Interviewer: The target is a DUF3224 domain-containing protein from an Acidobacteriota bacterium.

Its sequence, possibly a single domain, is: MLGDLLYEETGQVTGIEVLPPEDGGVVLKVSLQAAGTIQGVAHTSIWTYTSTTRPDGSVFGQGRGVMTTADGDVVHLLGRASDQSGGPGSPTRYRGAFHFHTQSEKFSRLNGIAAVFEYDVEADGSSKAKIWEWT

The starting minibinder, 70 residues long, is: MKRAFRRLKNILYLLFNYFPRSGKSAEEFKKDAEYLLESAKSFFSSEESKEERKELYDLLEELEREFRKQ

Predicted structure:
Amino acid sequence: MLGDLLYEETGQVTGIEVLPPEDGGVVLKVSLQAAGTIQGVAHTSIWTYTSTTRPDGSVFGQGRGVMTTADGDVVHLLGRASDQSGGPGSPTRYRGAFHFHTQSEKFSRLNGIAAVFEYDVEADGSSKAKIWEWT
Amino acid sequence: MKRAFRRLKNILYLLFNYFPRSGKSAEEFKKDAEYLLESAKSFFSSEESKEERKELYDLLEELEREFRKQ
Repeated sequence: MLGDLLYEETGQVTGIEVLPPEDGGVVLKVSLQAAGTIQGVAHTSIWTYTSTTRPDGSVFGQGRGVMTTADGDVVHLLGRASDQSGGPGSPTRYRGAFHFHTQSEKFSRLNGIAAVFEYDVEADGSSKAKIWEWT
Repeated sequence: MKRAFRRLKNILYLLFNYFPRSGKSAEEFKKDAEYLLESAKSFFSSEESKEERKELYDLLEELEREFRKQ
């Protein structure tokens, strides 16, 4: 069951590196800066993830984000996903899971939950993401 | 197989769209895109993939040409 929308962001890809291949797969390292809301509170965040494209057409992503709020909250996010895109002009549509780690008292409940997410990137490097609690 | 080549093509467009914003040169774009396609050797194992491989290298040549117009 999907619960509350926890997190929303828009962002911009800030870096792409082609890394050495793994198991016949092509590997990209992607950097991203983003801003949005977490439980209604404004945040900014930075992210780094790898995207592995395999010969069977599957794409697996995994990465980390660090988000901060104006009050000084720091929330770490860990994500793994598969890319669901399959049509022309659909460069990235990750669907997957996130977990949180924070010492913030305001957001401490996030340490105990699992979440699912959607993350879409356009050809120009602009992105949108949403995260829901999985109950 | 066609899904895999579509994904490689999308990566080429992603590099093409990103690299000018990062201040990278056409030479850097070409080098990294060629490394990408060489890293994808395992994608080129069937007769059908030969034509798709050529399409990818032709696209790279076209994108490099467009990049240099910047």

What is the site like?

Designer: It spans strands and neighbouring loops, mixing nonpolar side chains with polar groups and exposed backbone. All the structures and outcomes here are computed predictions about the interface, not measurements.

Interviewer: What happens with the binder edit R6A?

Designer: Predicted affinity holds steady, so the start remains the best design so far. Arg6, in helix 1, hydrogen-bonds to the backbone of target Gly86, whereas alanine rests against target Pro88. That bond seems dispensable.

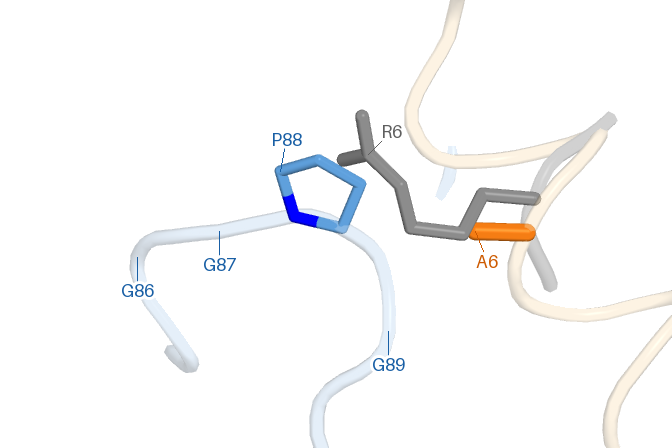
R6A beside target Gly86 and Pro88, with the old side chain gray, the new one orange and target residues blue. Throughout, dashed lines are the polar contacts of just the one model drawn; the discussion ignores those that don't recur across predictions.

Interviewer: And L36Y, S42E and F43H together, in helix 2?

Designer: They come out far behind in the prediction, and the binder shifts. Tyr36 adds target Leu28, but Glu42 loses a hydrogen bond to target Gly24. His43 touches target Pro21, leaving the target patch that phenylalanine covers: Val26, Thr53, Arg54 and Pro55. No edit can be blamed alone.

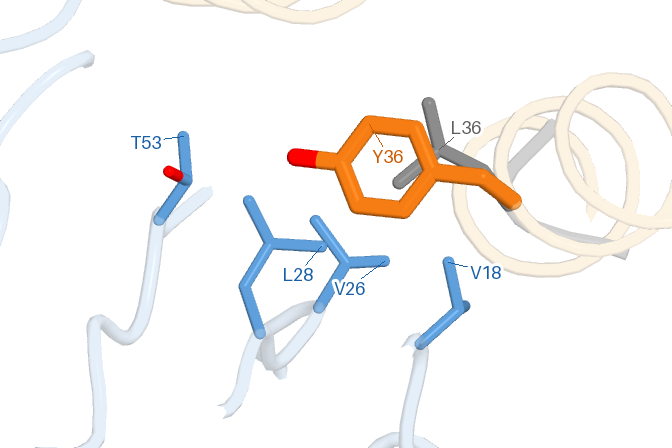
L36Y with target Val18, Val26 and Leu28.

Interviewer: What about F19Y, D32N and L36N?

Designer: Predicted affinity decreases sharply, and the binder cannot be placed reliably. Its original Phe19 and Asp32 only graze the target, while Leu36 lies against target Val18 and Val26. Polar asparagine may suit those valines poorly.

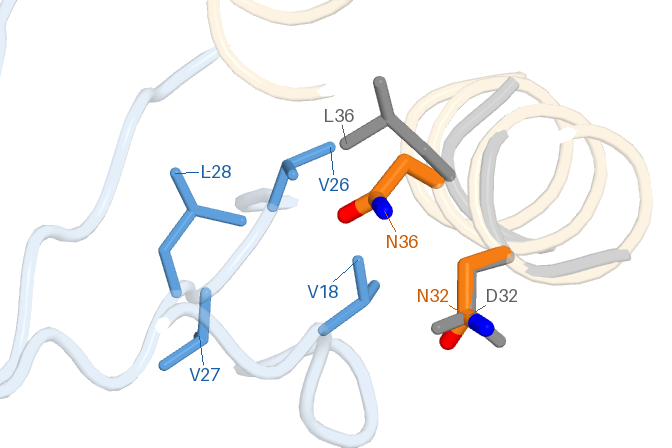
L36N and D32N laid onto the earlier pose, near target Val18 and Val26.

Interviewer: How does Y35E fare?

Designer: It comes out behind in the prediction. The binder's tyrosine covers target Val18 and Pro20, probably a better match for a ring than for a charge. Glutamate finds no lasting contact, and binder Leu36 also loses Val18.

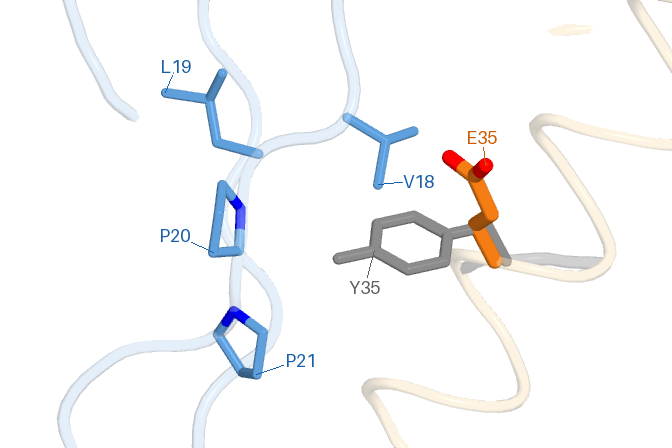
Y35E near target Val18 and Pro20.

Interviewer: And S42T?

Designer: It draws level in the prediction and is not kept. Serine hydrogen-bonds to the backbone of target Gly24, while threonine only brushes that residue and target Pro55, suggesting the bond contributes little.

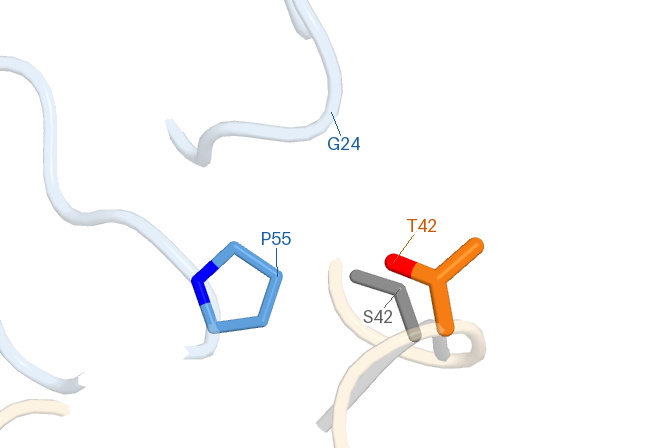
S42T with target Gly24 and Pro55.

Interviewer: The next step combines M1V, L36I and A40G.

Designer: Predicted affinity decreases greatly. Ile36 keeps target Val18 but loses Val26, while binder positions 1 and 40 have little contact before or after. Isoleucine's branching may fit poorly, and glycine may loosen helix 2, but these effects cannot be separated.

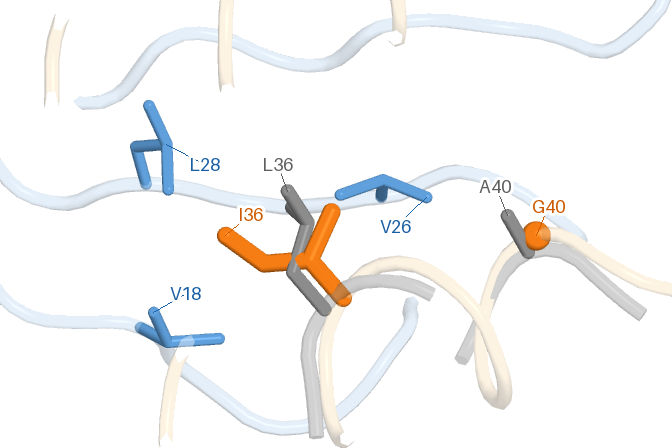
L36I and A40G near target Val18, Val26 and Leu28.

Interviewer: What does F43E do?

Designer: It falls far behind in the prediction, with no dependable bound arrangement. A carboxylate presumably cannot replace the ring lying across target Val26 and Thr53 through Pro55, since burying a charge is costly.

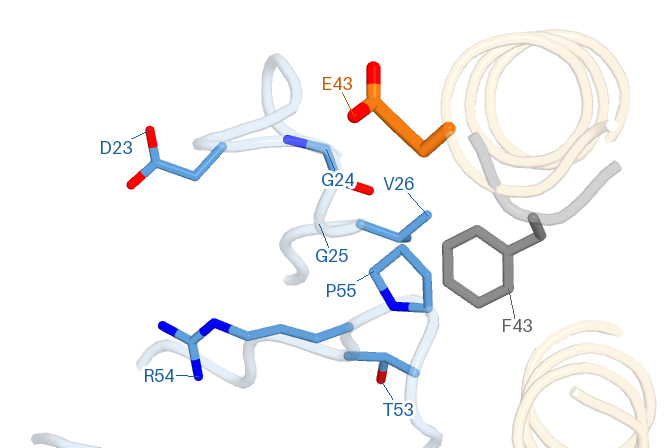
F43E laid onto the earlier pose, near target Val26, Thr53 and Pro55.

Interviewer: Back in helix 1, what about L15T?

Designer: Predicted affinity decreases. Both side chains touch target Ile16, so the local contacts leave this unexplained. Smaller, more polar threonine may cover it less well, and binder Arg7 also loses a hydrogen bond to target Ser85.

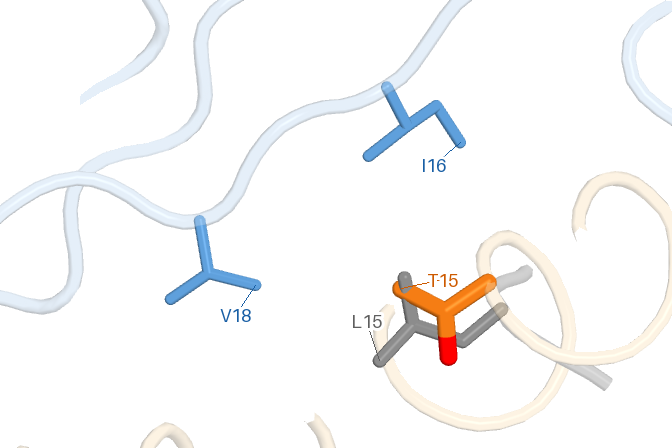
L15T beside target Ile16 and Val18.

Interviewer: And R3Q?

Designer: Predicted affinity is about unchanged, so the starting design stays. Glutamine gives up arginine's hydrogen bond to the backbone of target Gly57 but still leans on that residue, which appears sufficient.

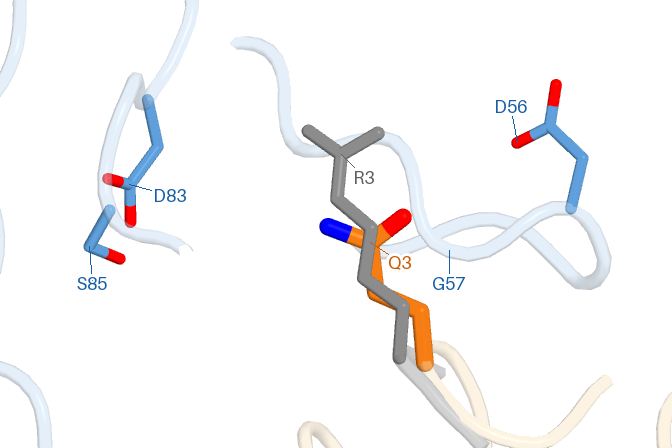
R3Q near target Asp56 and Gly57.

Interviewer: What comes of F43W?

Designer: Predicted affinity increases, making this the best design so far. Tryptophan keeps phenylalanine's contacts, extends to target Gly25 and hydrogen-bonds to the backbone of target Gly24. The gain plausibly comes from its larger ring system and its NH donor, which phenylalanine lacks.

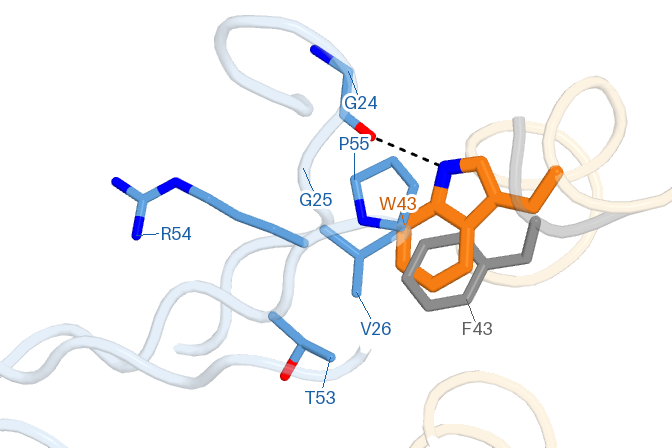
F43W with target Gly24 through Val26 and Thr53 through Pro55.

Interviewer: With Trp43 carried forward, how do F19V, R21F and Y35R do?

Designer: They come out far behind in the prediction. Val19 loses a faint touch on target Ile16. Phe21 trades a backbone hydrogen bond with target Asp124 for contact with target Gln12. Arg35 keeps target Val18 but leaves Pro20 and Pro21, which may favor a ring, though any of these edits could contribute.

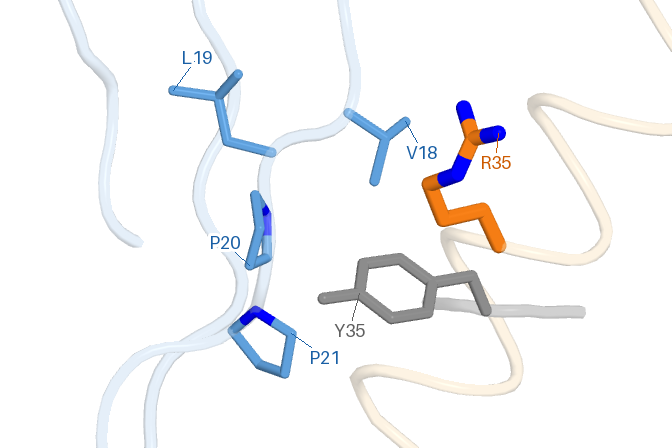
Y35R near target Val18, Pro20 and Pro21.

Interviewer: And R7K?

Designer: Predicted affinity decreases. Lysine preserves the salt bridge to target Asp83 and the packing against target Thr53, Gly57 and Val59. Its hydrogen bond, however, goes to target Ser85 instead of Gly57's backbone. Charge alone seems insufficient, perhaps because arginine's broad tip bridges these partners better.

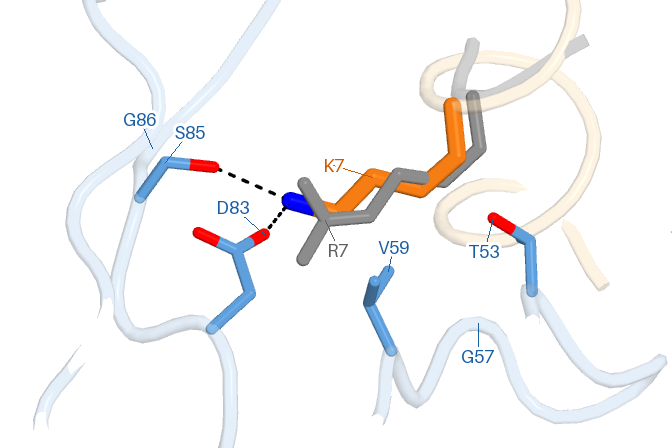
R7K among target Gly57, Asp83 and Ser85.

Interviewer: What about S39T?

Designer: It ties in the prediction and is not carried forward. Threonine retains target Pro21 and adds Val26, but binder Arg3 loses a hydrogen bond and binder Ala4 a contact, possibly offsetting that addition.

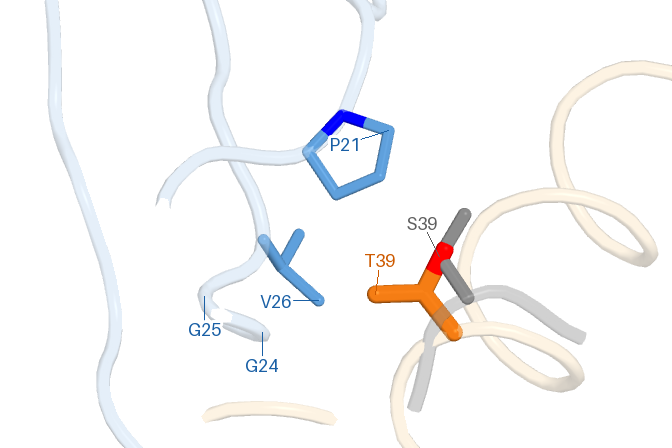
S39T beside target Pro21 and Val26.

Interviewer: The next step brings R6Y, L14F and P20L, all in helix 1.

Designer: Predicted affinity increases greatly, and all three join the best design so far. Where Leu14 meets only target Ile16, Phe14 also reaches the target's Val13, Leu28, Val30, Val121 and Ala123, apparently filling a nonpolar pocket. Tyr6 settles against target Gly87 and Pro88, a loop that arginine only skims in the preceding design. Binder position 20 makes no lasting contact either way, though removing proline may steady the helix. Phe14 is an appealing explanation, but the credit belongs to the set.

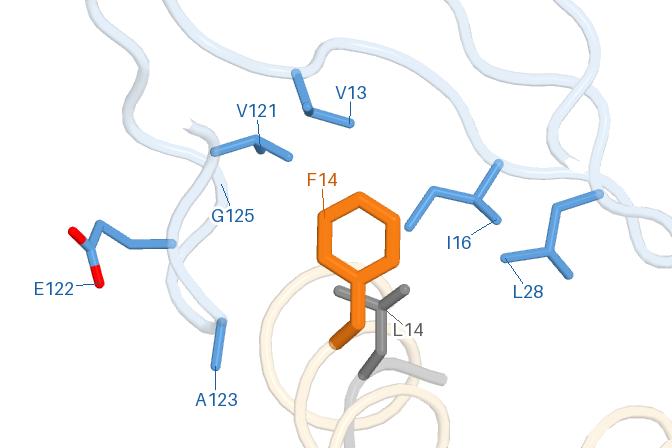
L14F among target Val13, Ile16, Leu28, Val121 and Ala123.

Interviewer: On that design, what does L15Y do?

Designer: It lands far behind in the prediction. Tyrosine keeps target Ile16 and Val18 and even hydrogen-bonds to the latter's backbone. However, binder Phe14 loses target Leu28 and Val30, and binder Leu36 loses Val18. The added bulk may disturb its neighbours' fit.

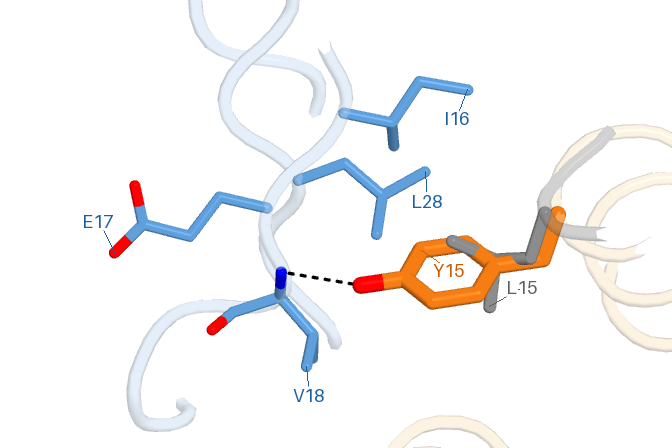
L15Y near target Ile16, Val18 and Leu28.

Interviewer: And A4E, S39Y and W43I?

Designer: Predicted affinity decreases steeply. Glu4 and Tyr39 keep their predecessors' contacts with target Pro55 and Pro21, respectively. Ile43 retains target Gly25 and Pro55 but loses Val26, Thr53, Arg54 and the Gly24 hydrogen bond. That reduced coverage is a likely cause, though it is not isolated.

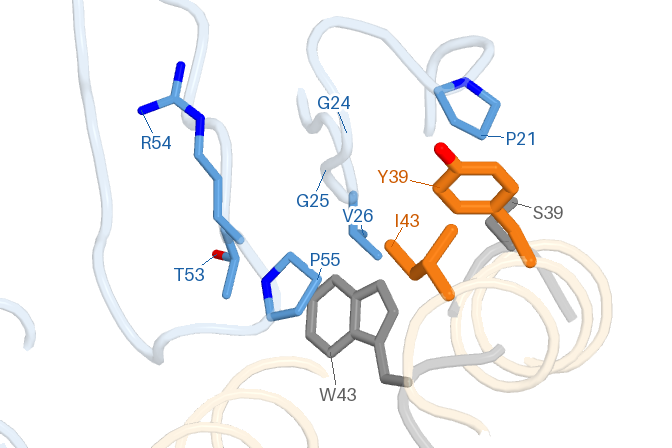
W43I and S39Y near target Pro21, Val26 and Pro55.

Interviewer: How about N10E, F14Y and R21L?

Designer: Together they come out far behind in the prediction. Binder position 10 stays peripheral. Tyr14 keeps only target Ile16, perhaps because its hydroxyl is hard to bury in the pocket. Leu21 touches target Asp124 but loses arginine's hydrogen bonds to the backbone there and at target Val13. Either loss could matter.

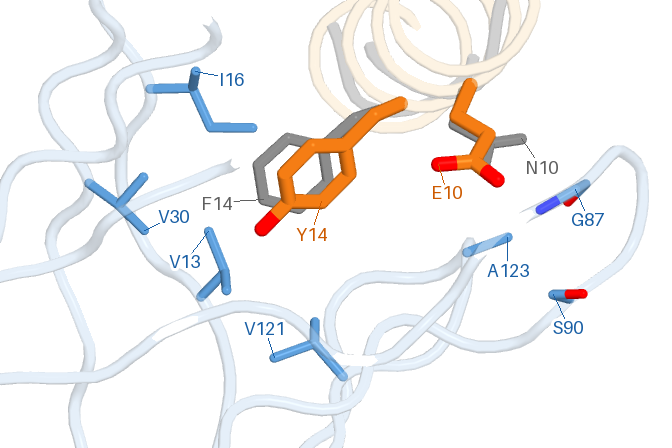
F14Y and N10E near target Ile16, Val30, Ser90 and Val121.

Interviewer: Which design is best overall?

Designer: The one carrying R6Y, L14F, P20L and F43W. It comes out far ahead of the start in the prediction, with a confidently modelled interface.

Its sequence is: MKRAFYRLKNILYFLFNYFLRSGKSAEEFKKDAEYLLESAKSWFSSEESKEERKELYDLLEELEREFRKQ

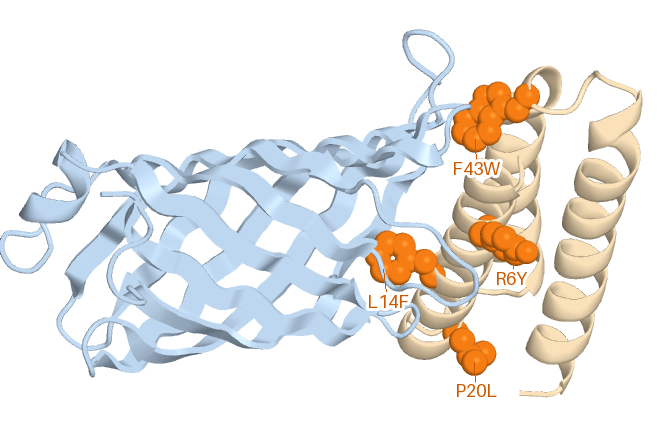
The final complex, with the target pale blue, the binder pale orange and side chains that differ from the start as orange spheres.

Interviewer: So what does this target want from a binder?

Designer: The predictions favor well-fitted aromatic rings on both binder helices: Phe14 in the nonpolar pocket, Trp43 combining broad packing with a backbone hydrogen bond, and Tyr35 over target Val18 and Pro20. They also favor arginine at binder position 7, facing target Asp83, and leucines at 15 and 36 against the nonpolar strands. The evidence for Phe14 and Leu36, like that for binder Tyr6, Leu20 and Arg21, comes only from combined edits. Binder positions 3, 6, 39 and 42 tolerate some change.

The predictions argue against glutamate at binder positions 35 or 43, lysine at 7, and threonine or tyrosine at 15. Less certainly, they disfavor smaller side chains at 43 and a hydroxyl on the ring at 14. An added hydrogen bond looks worthwhile only when the surrounding packing survives.